# Mutating a minibinder against a DUF309 domain-containing protein

The target was a DUF309 domain-containing protein from Hyphomicrobiaceae.

Target sequence: MVSFGPEVRKSFPLPVWPHRPGENERPKEDLRSPVSSSLDLQLSSMNWASHDAYLYGFFLYRWGYYWEAHEIWEPVWMQCPPNSIERLLLQAIIQIANAALKESQHKTKAATRLQSIALELLREVIVRRNGACVSDSFLGVELEELEGQLQRVV

Starting binder sequence: QTLRELAEAAQRSFDAQDALLDRVDAEAAAAGWGDDEYSLRYNPLADPQWELLDADGNVLDFDEAFQ

Nothing was measured in the laboratory; all structures and effects on binding are computed predictions.

## Gln17Asn

Gln17Asn, made in the starting binder, was predicted to be deleterious. Gln17, in the binder's second helix, had formed a hydrogen bond with target Gln95. Asparagine offers the same amide on a shorter side chain and may have fallen short, but the mutant could not be placed reliably on the target, so its contacts were unknown. The starting design remained the template.

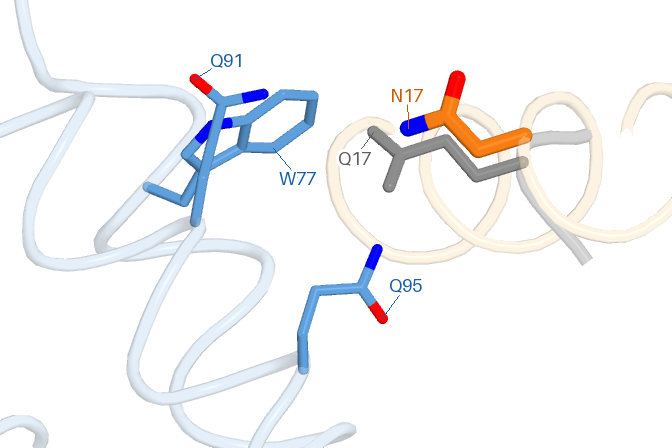
Gln17Asn overlaid on the earlier pose, with the old side chain gray, the new one orange, and target Trp77, Gln91 and Gln95 blue. Here and below, any dashes link polar atoms that lie close in one sampled model; some don't hold up in repeat predictions, and the text doesn't count them.

## Gln11Glu

The Gln11Glu mutant was predicted to be strongly beneficial and became the template. Position 11, in the binder's first helix, only grazed target Trp77 and Arg87 both before and after, so the contacts did not explain the gain. The new negative charge may have been attracted to Arg87, although no salt bridge appeared.

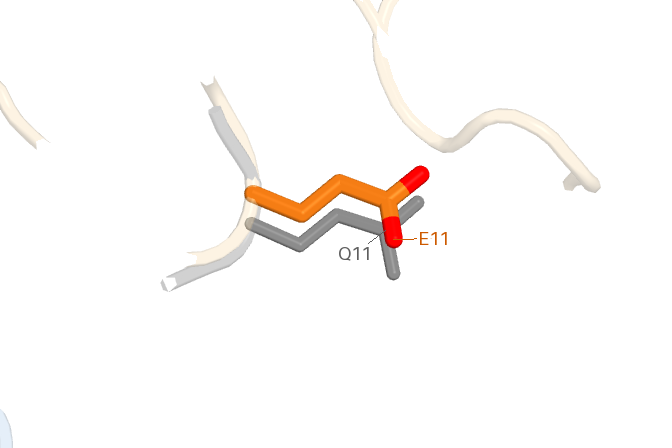
Gln11Glu, with no target residue near enough to be drawn.

## Glu11Val + Arg41Tyr

Together, Glu11Val + Arg41Tyr were predicted to be strongly deleterious. Val11 still brushed target Trp77 but no longer reached Arg87. In the binder's first strand, Tyr41 rested against target Glu120, which Arg41 had only skimmed. Each mutation removed a charge near an opposite one on the target, so either could have been responsible. Neither was kept.

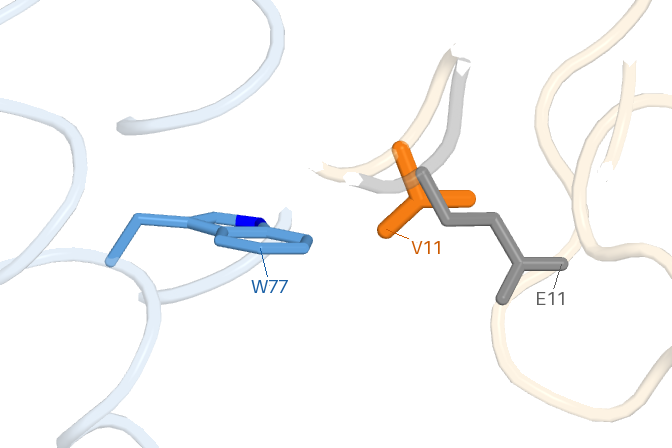
Glu11Val near target Trp77, with the old binder superimposed on the new pose.

## Leu20Phe

Leu20Phe was predicted to be deleterious and was discarded. Neither side chain at this second-helix position made lasting contact with the target, but the neighboring binder residue, Leu21, lost its contact with target Leu114. The bulkier ring may have acted indirectly, by shifting how the helix sat.

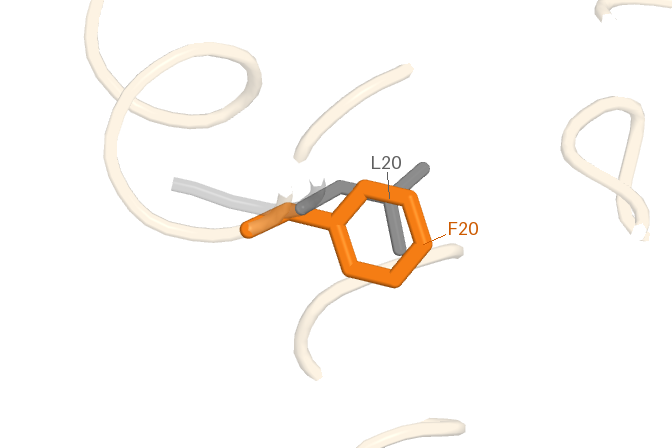
Leu20Phe, with no target residue within drawing range.

## Leu40Ile

A deleterious effect was predicted for Leu40Ile, so the template kept leucine. Both isomers, in the binder's first strand, lightly touched target Ile117. Here too binder Leu21 came away from target Leu114, suggesting that moving a side-chain branch was enough to disturb nearby hydrophobic packing.

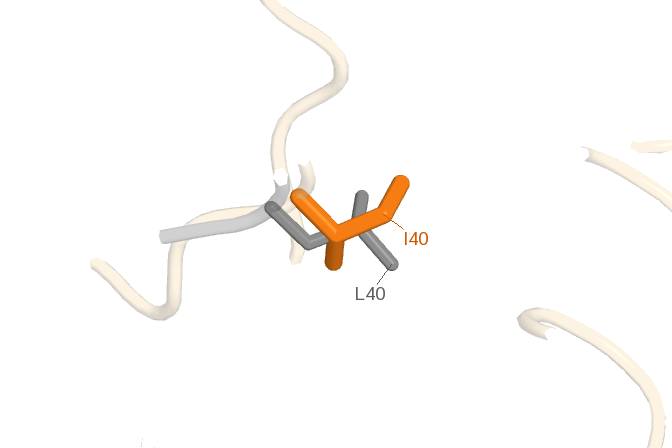
Leu40Ile, with no target residue close enough to appear.

## Arg12Asn

Arg12Asn was predicted to be deleterious. Arg12, in the binder's first helix, had lain at the fringe of target Trp77 and Met78, whereas Asn12 formed a hydrogen bond with target Arg87. The contacts gave no clear reason for the decline, a reminder that a new hydrogen bond need not improve a design. The template was unchanged.

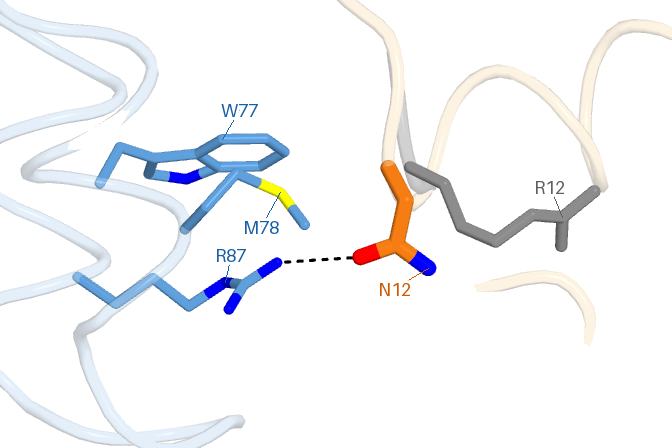
Arg12Asn among target Trp77, Met78 and Arg87.

## Asp35Asn

For Asp35Asn, the prediction was strongly deleterious. Asp35, in a binder loop, had lain against target Lys109 and formed a salt bridge with it, alongside a backbone hydrogen bond to target Arg113. Asn35 preserved the packing and the backbone bond, but the salt bridge became a plain hydrogen bond. Since the two side chains are nearly the same shape, the lost charge was the likely cause. Asp35 stayed.

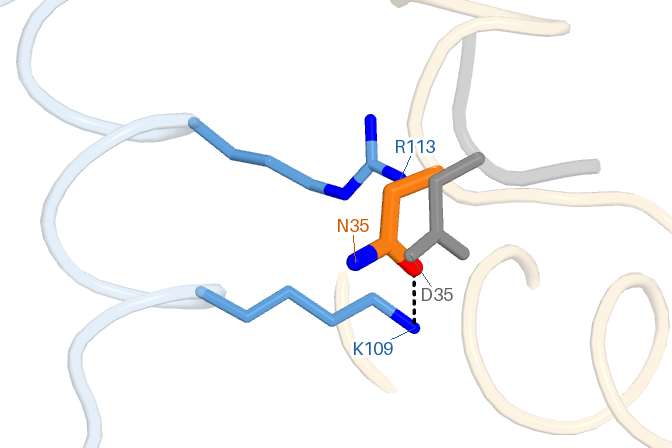
Asp35Asn beside target Lys109 and Arg113.

## Tyr42Asp

Tyr42Asp was predicted to be strongly deleterious and was dropped. From the binder's first strand, Tyr42 had covered target Leu88, Gln91 and Leu121. Aspartate gave up this packing for a hydrogen bond to Gln91. A small, charged side chain was probably a poor replacement for a ring on a surface lined with leucines.

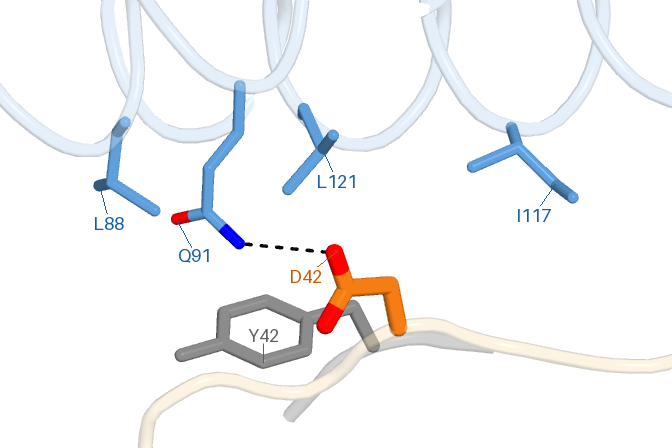
Tyr42Asp with target Leu88, Gln91, Ile117 and Leu121.

## Arg12Leu + Asp25Ser

The double mutant Arg12Leu + Asp25Ser was predicted to be strongly deleterious. Leu12 lost the arginine's faint contacts with target Trp77 and Met78. In the binder's second helix, Asp25 had both leaned on target Arg113 and formed a salt bridge with it, while Ser25 managed only a hydrogen bond. Losing the charge pair was a plausible cause, but the two effects could not be separated. Both mutations were set aside.

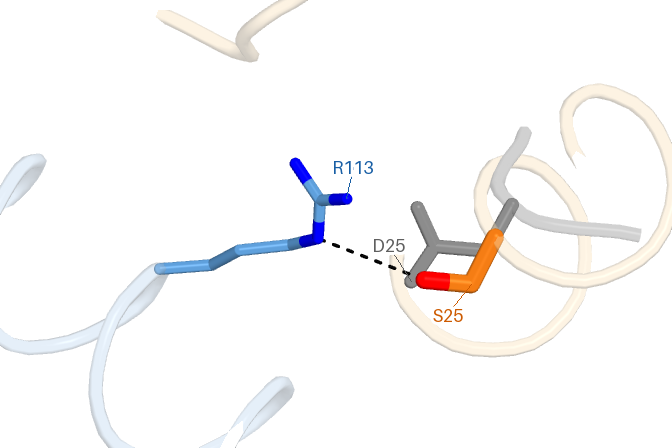
Asp25Ser next to target Arg113.

## Asp25Glu

Asp25Glu was predicted to be deleterious, and aspartate was retained. The longer glutamate formed its salt bridge with target Lys109 instead of Arg113, and binder Leu21 also lost its contact with Arg113. Negative charge alone seemed insufficient here: the shorter side chain may have held the arginine where the binder could pack against it.

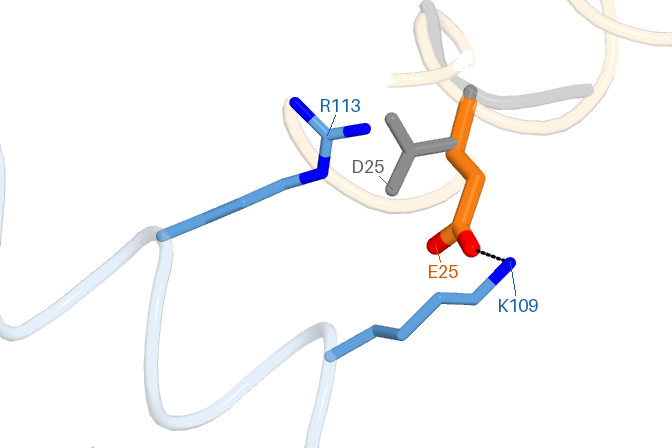
Asp25Glu with target Lys109 and Arg113.

## Tyr42Phe

Tyr42Phe was predicted to be neutral. Phenylalanine covered target Leu88, Gln91 and Leu121 as tyrosine had, although binder Phe14 lost contact with target His70. Set beside the aspartate mutant, this suggested that the ring mattered and the hydroxyl added little. The template kept Tyr42.

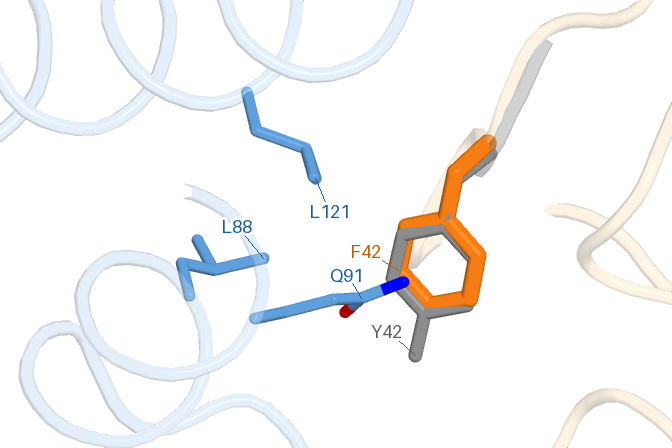
Tyr42Phe against target Leu88, Gln91 and Leu121.

## Arg12Asn + Leu21Phe

Arg12Asn + Leu21Phe was predicted to be beneficial, and both mutations entered the template. Asn12 again formed a hydrogen bond with target Arg87. In the binder's second helix, Phe21 kept leucine's contacts with target Arg113 and Leu114 and extended to Ile117, while binder Tyr42 lost target Leu88.

Because Arg12Asn alone had been unfavorable in the same template, the gain pointed to Leu21Phe, at least in the presence of Asn12. The larger ring probably filled this hydrophobic patch more completely.

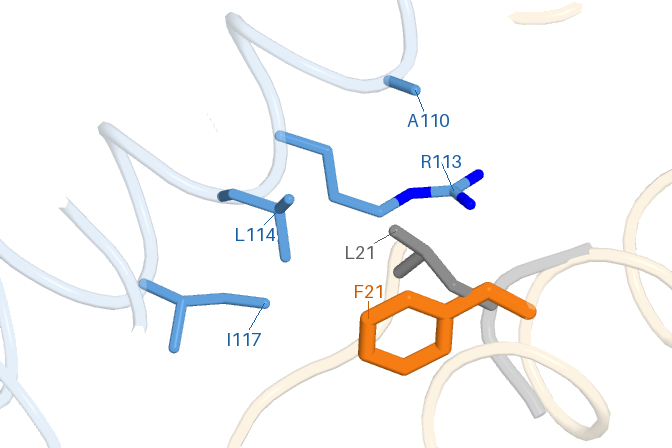
Leu21Phe with target Ala110, Arg113, Leu114 and Ile117.

## Glu11Asp + Tyr42Gln

A strongly deleterious outcome was predicted for Glu11Asp + Tyr42Gln. The shorter Asp11 grazed target Trp77 but not Arg87. Gln42 exchanged the ring's packing against target Gln91 and Leu121 for a hydrogen bond to Gln95.

The surrounding interface shifted too. Binder Phe14 lost target Gln91, while binder Leu40 met Arg113, Pro44 met Leu121, and Gln49 hydrogen-bonded to Gln91. The result echoed Tyr42Asp, although Asp11 may have contributed. Neither mutation was carried forward.

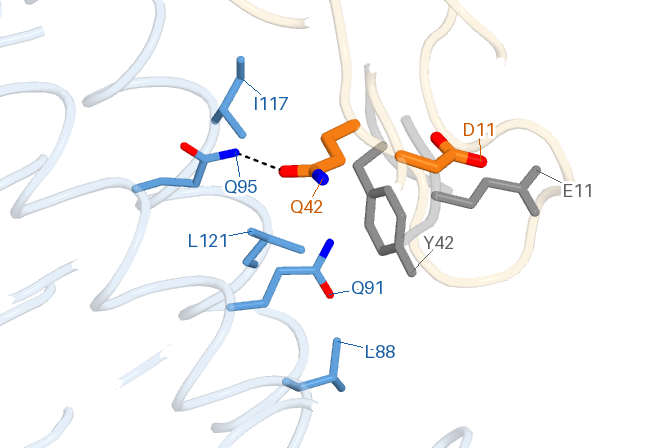
Tyr42Gln and Glu11Asp, shown with target Leu88, Gln91, Gln95, Ile117 and Leu121.

## Ala29Glu

Ala29Glu was predicted to make no appreciable difference and was not adopted. Neither residue at this position in the binder's second helix engaged the target consistently. An added negative charge apparently offered little without a partner.

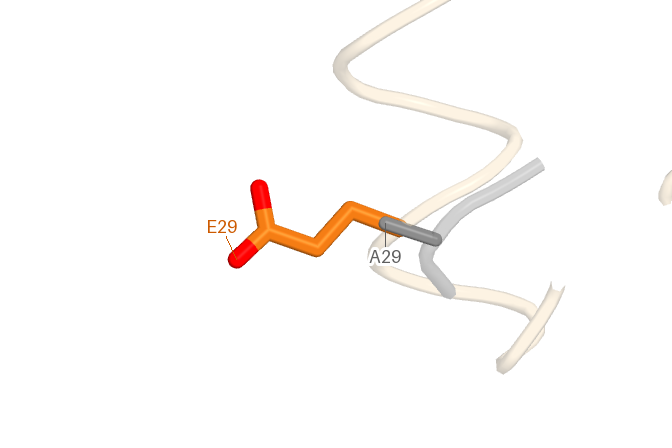
Ala29Glu, with no target residue near enough to show.

## Asn12Ile + Leu40Tyr

In combination, Asn12Ile + Leu40Tyr were predicted to be strongly deleterious. Isoleucine could not maintain the hydrogen bond to target Arg87 and merely brushed Glu74 and Trp77. Tyr40 settled against target Arg113, where Leu40 had lightly touched both Arg113 and Ile117. The lost polar contact, the added bulk or both may have been at fault. The template stayed as it was.

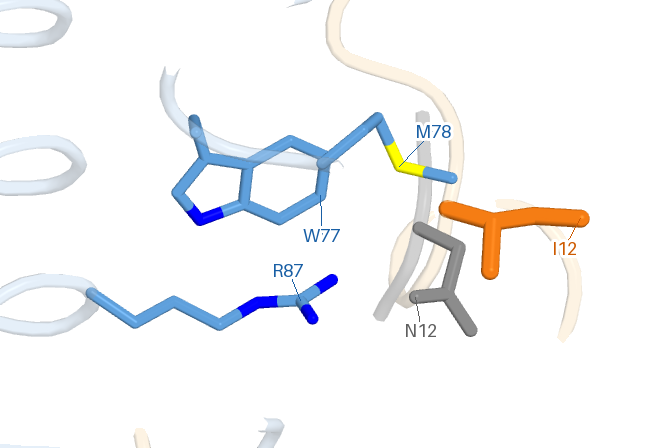
Asn12Ile near target Trp77, Met78 and Arg87.

## Phe21Met + Leu45Ala

Phe21Met + Leu45Ala was predicted to be strongly deleterious, and the pair was discarded. Like the original leucine, Met21 contacted target Arg113 and Leu114 but missed Ile117. In a binder loop, Ala45 lost leucine's slight contact with target Asn83.

Elsewhere, binder Asp18 lost its salt bridge with target Lys102, while binder Glu11 gained a backbone hydrogen bond to Arg87 and Gln49 a hydrogen bond to Asn83. The outcome fitted a preference for a ring at position 21, but did not isolate it.

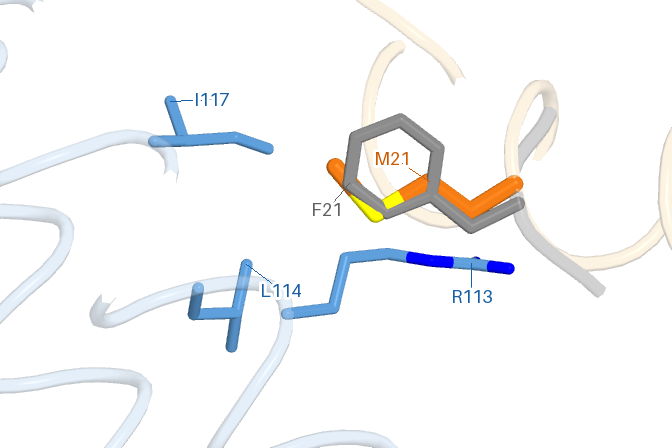
Phe21Met against target Arg113, Leu114 and Ile117.

## Val24Ile

The prediction for Val24Ile was neutral, and valine remained. This position in the binder's second helix had no persistent target contact with either side chain, so the extra carbon was presumably tolerated without adding to the interface.

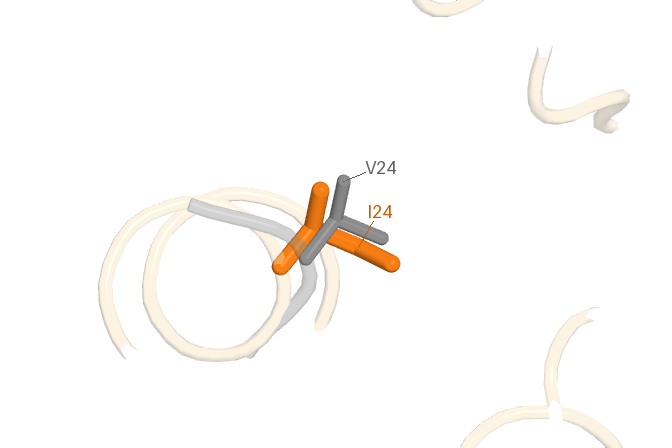
Val24Ile, with no target residue in range to be drawn.

## Phe14Pro + Tyr42Phe

Phe14Pro + Tyr42Phe was predicted to be strongly deleterious and was not kept. Phe14, in the binder's second helix, had nestled among target His70, Glu74, Trp77, Gln91, Ile94 and Gln95, whereas proline reached only His70. Phe42 retained target Gln91 but lost Leu121, and binder Asn12 lost its hydrogen bond to Arg87.

Tyr42Phe alone had been neutral in an earlier template, making proline the likelier cause. It removed a large ring and, lacking a backbone NH, may also have distorted the helix.

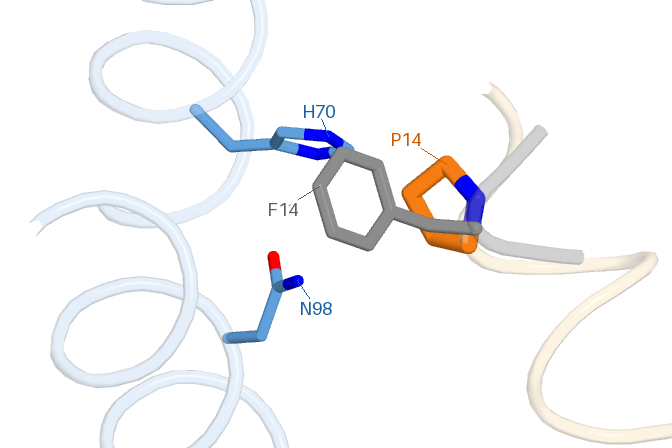
Phe14Pro with target His70 and Asn98, the old binder superimposed on the new pose.

## The final design

The best design carried Gln11Glu + Arg12Asn + Leu21Phe. It was predicted to be a large improvement on the start, and its interface was modelled with confidence.

Final binder sequence: QTLRELAEAAENSFDAQDALFDRVDAEAAAAGWGDDEYSLRYNPLADPQWELLDADGNVLDFDEAFQ

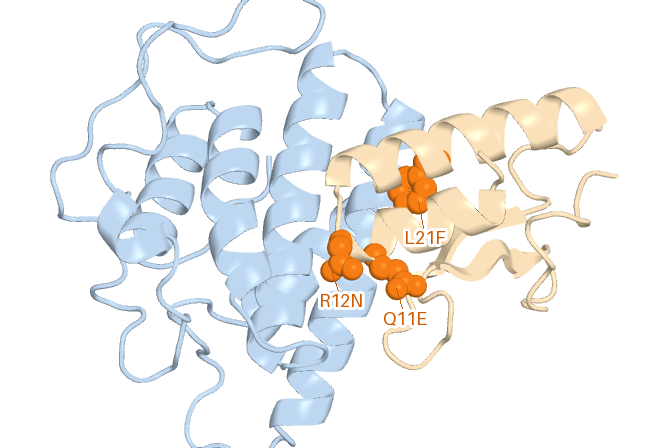
The final complex, with the target pale blue, the binder pale orange, and side chains that differ from the start as orange spheres.

## What this target wants from a binder

The predictions favored aromatic side chains over the target's helical surface. Binder Phe14 occupied the site around target Trp77 and Ile94, Phe21 spanned Arg113, Leu114 and Ile117, and tyrosine or phenylalanine at position 42 covered Gln91 and Leu121. Binder Trp50 also lay against Ile117, but was never varied.

They also favored well-placed acids: aspartate at binder positions 25 and 35 for target Lys109 and Arg113, and glutamate at position 11 near Arg87. Binder Asp18, also never varied, paired with target Lys102. Glutamine was preferred at position 17, facing target Gln95, while Asn12 bonded to Arg87 without showing a benefit of its own.

The predictions argued against trading rings for small or polar residues, neutralizing or resizing the interface acids, and placing proline at position 14. Leucine was best left at positions 20 and 40 despite making little or no direct contact, and the changes tried at positions 24 and 29 offered no gain.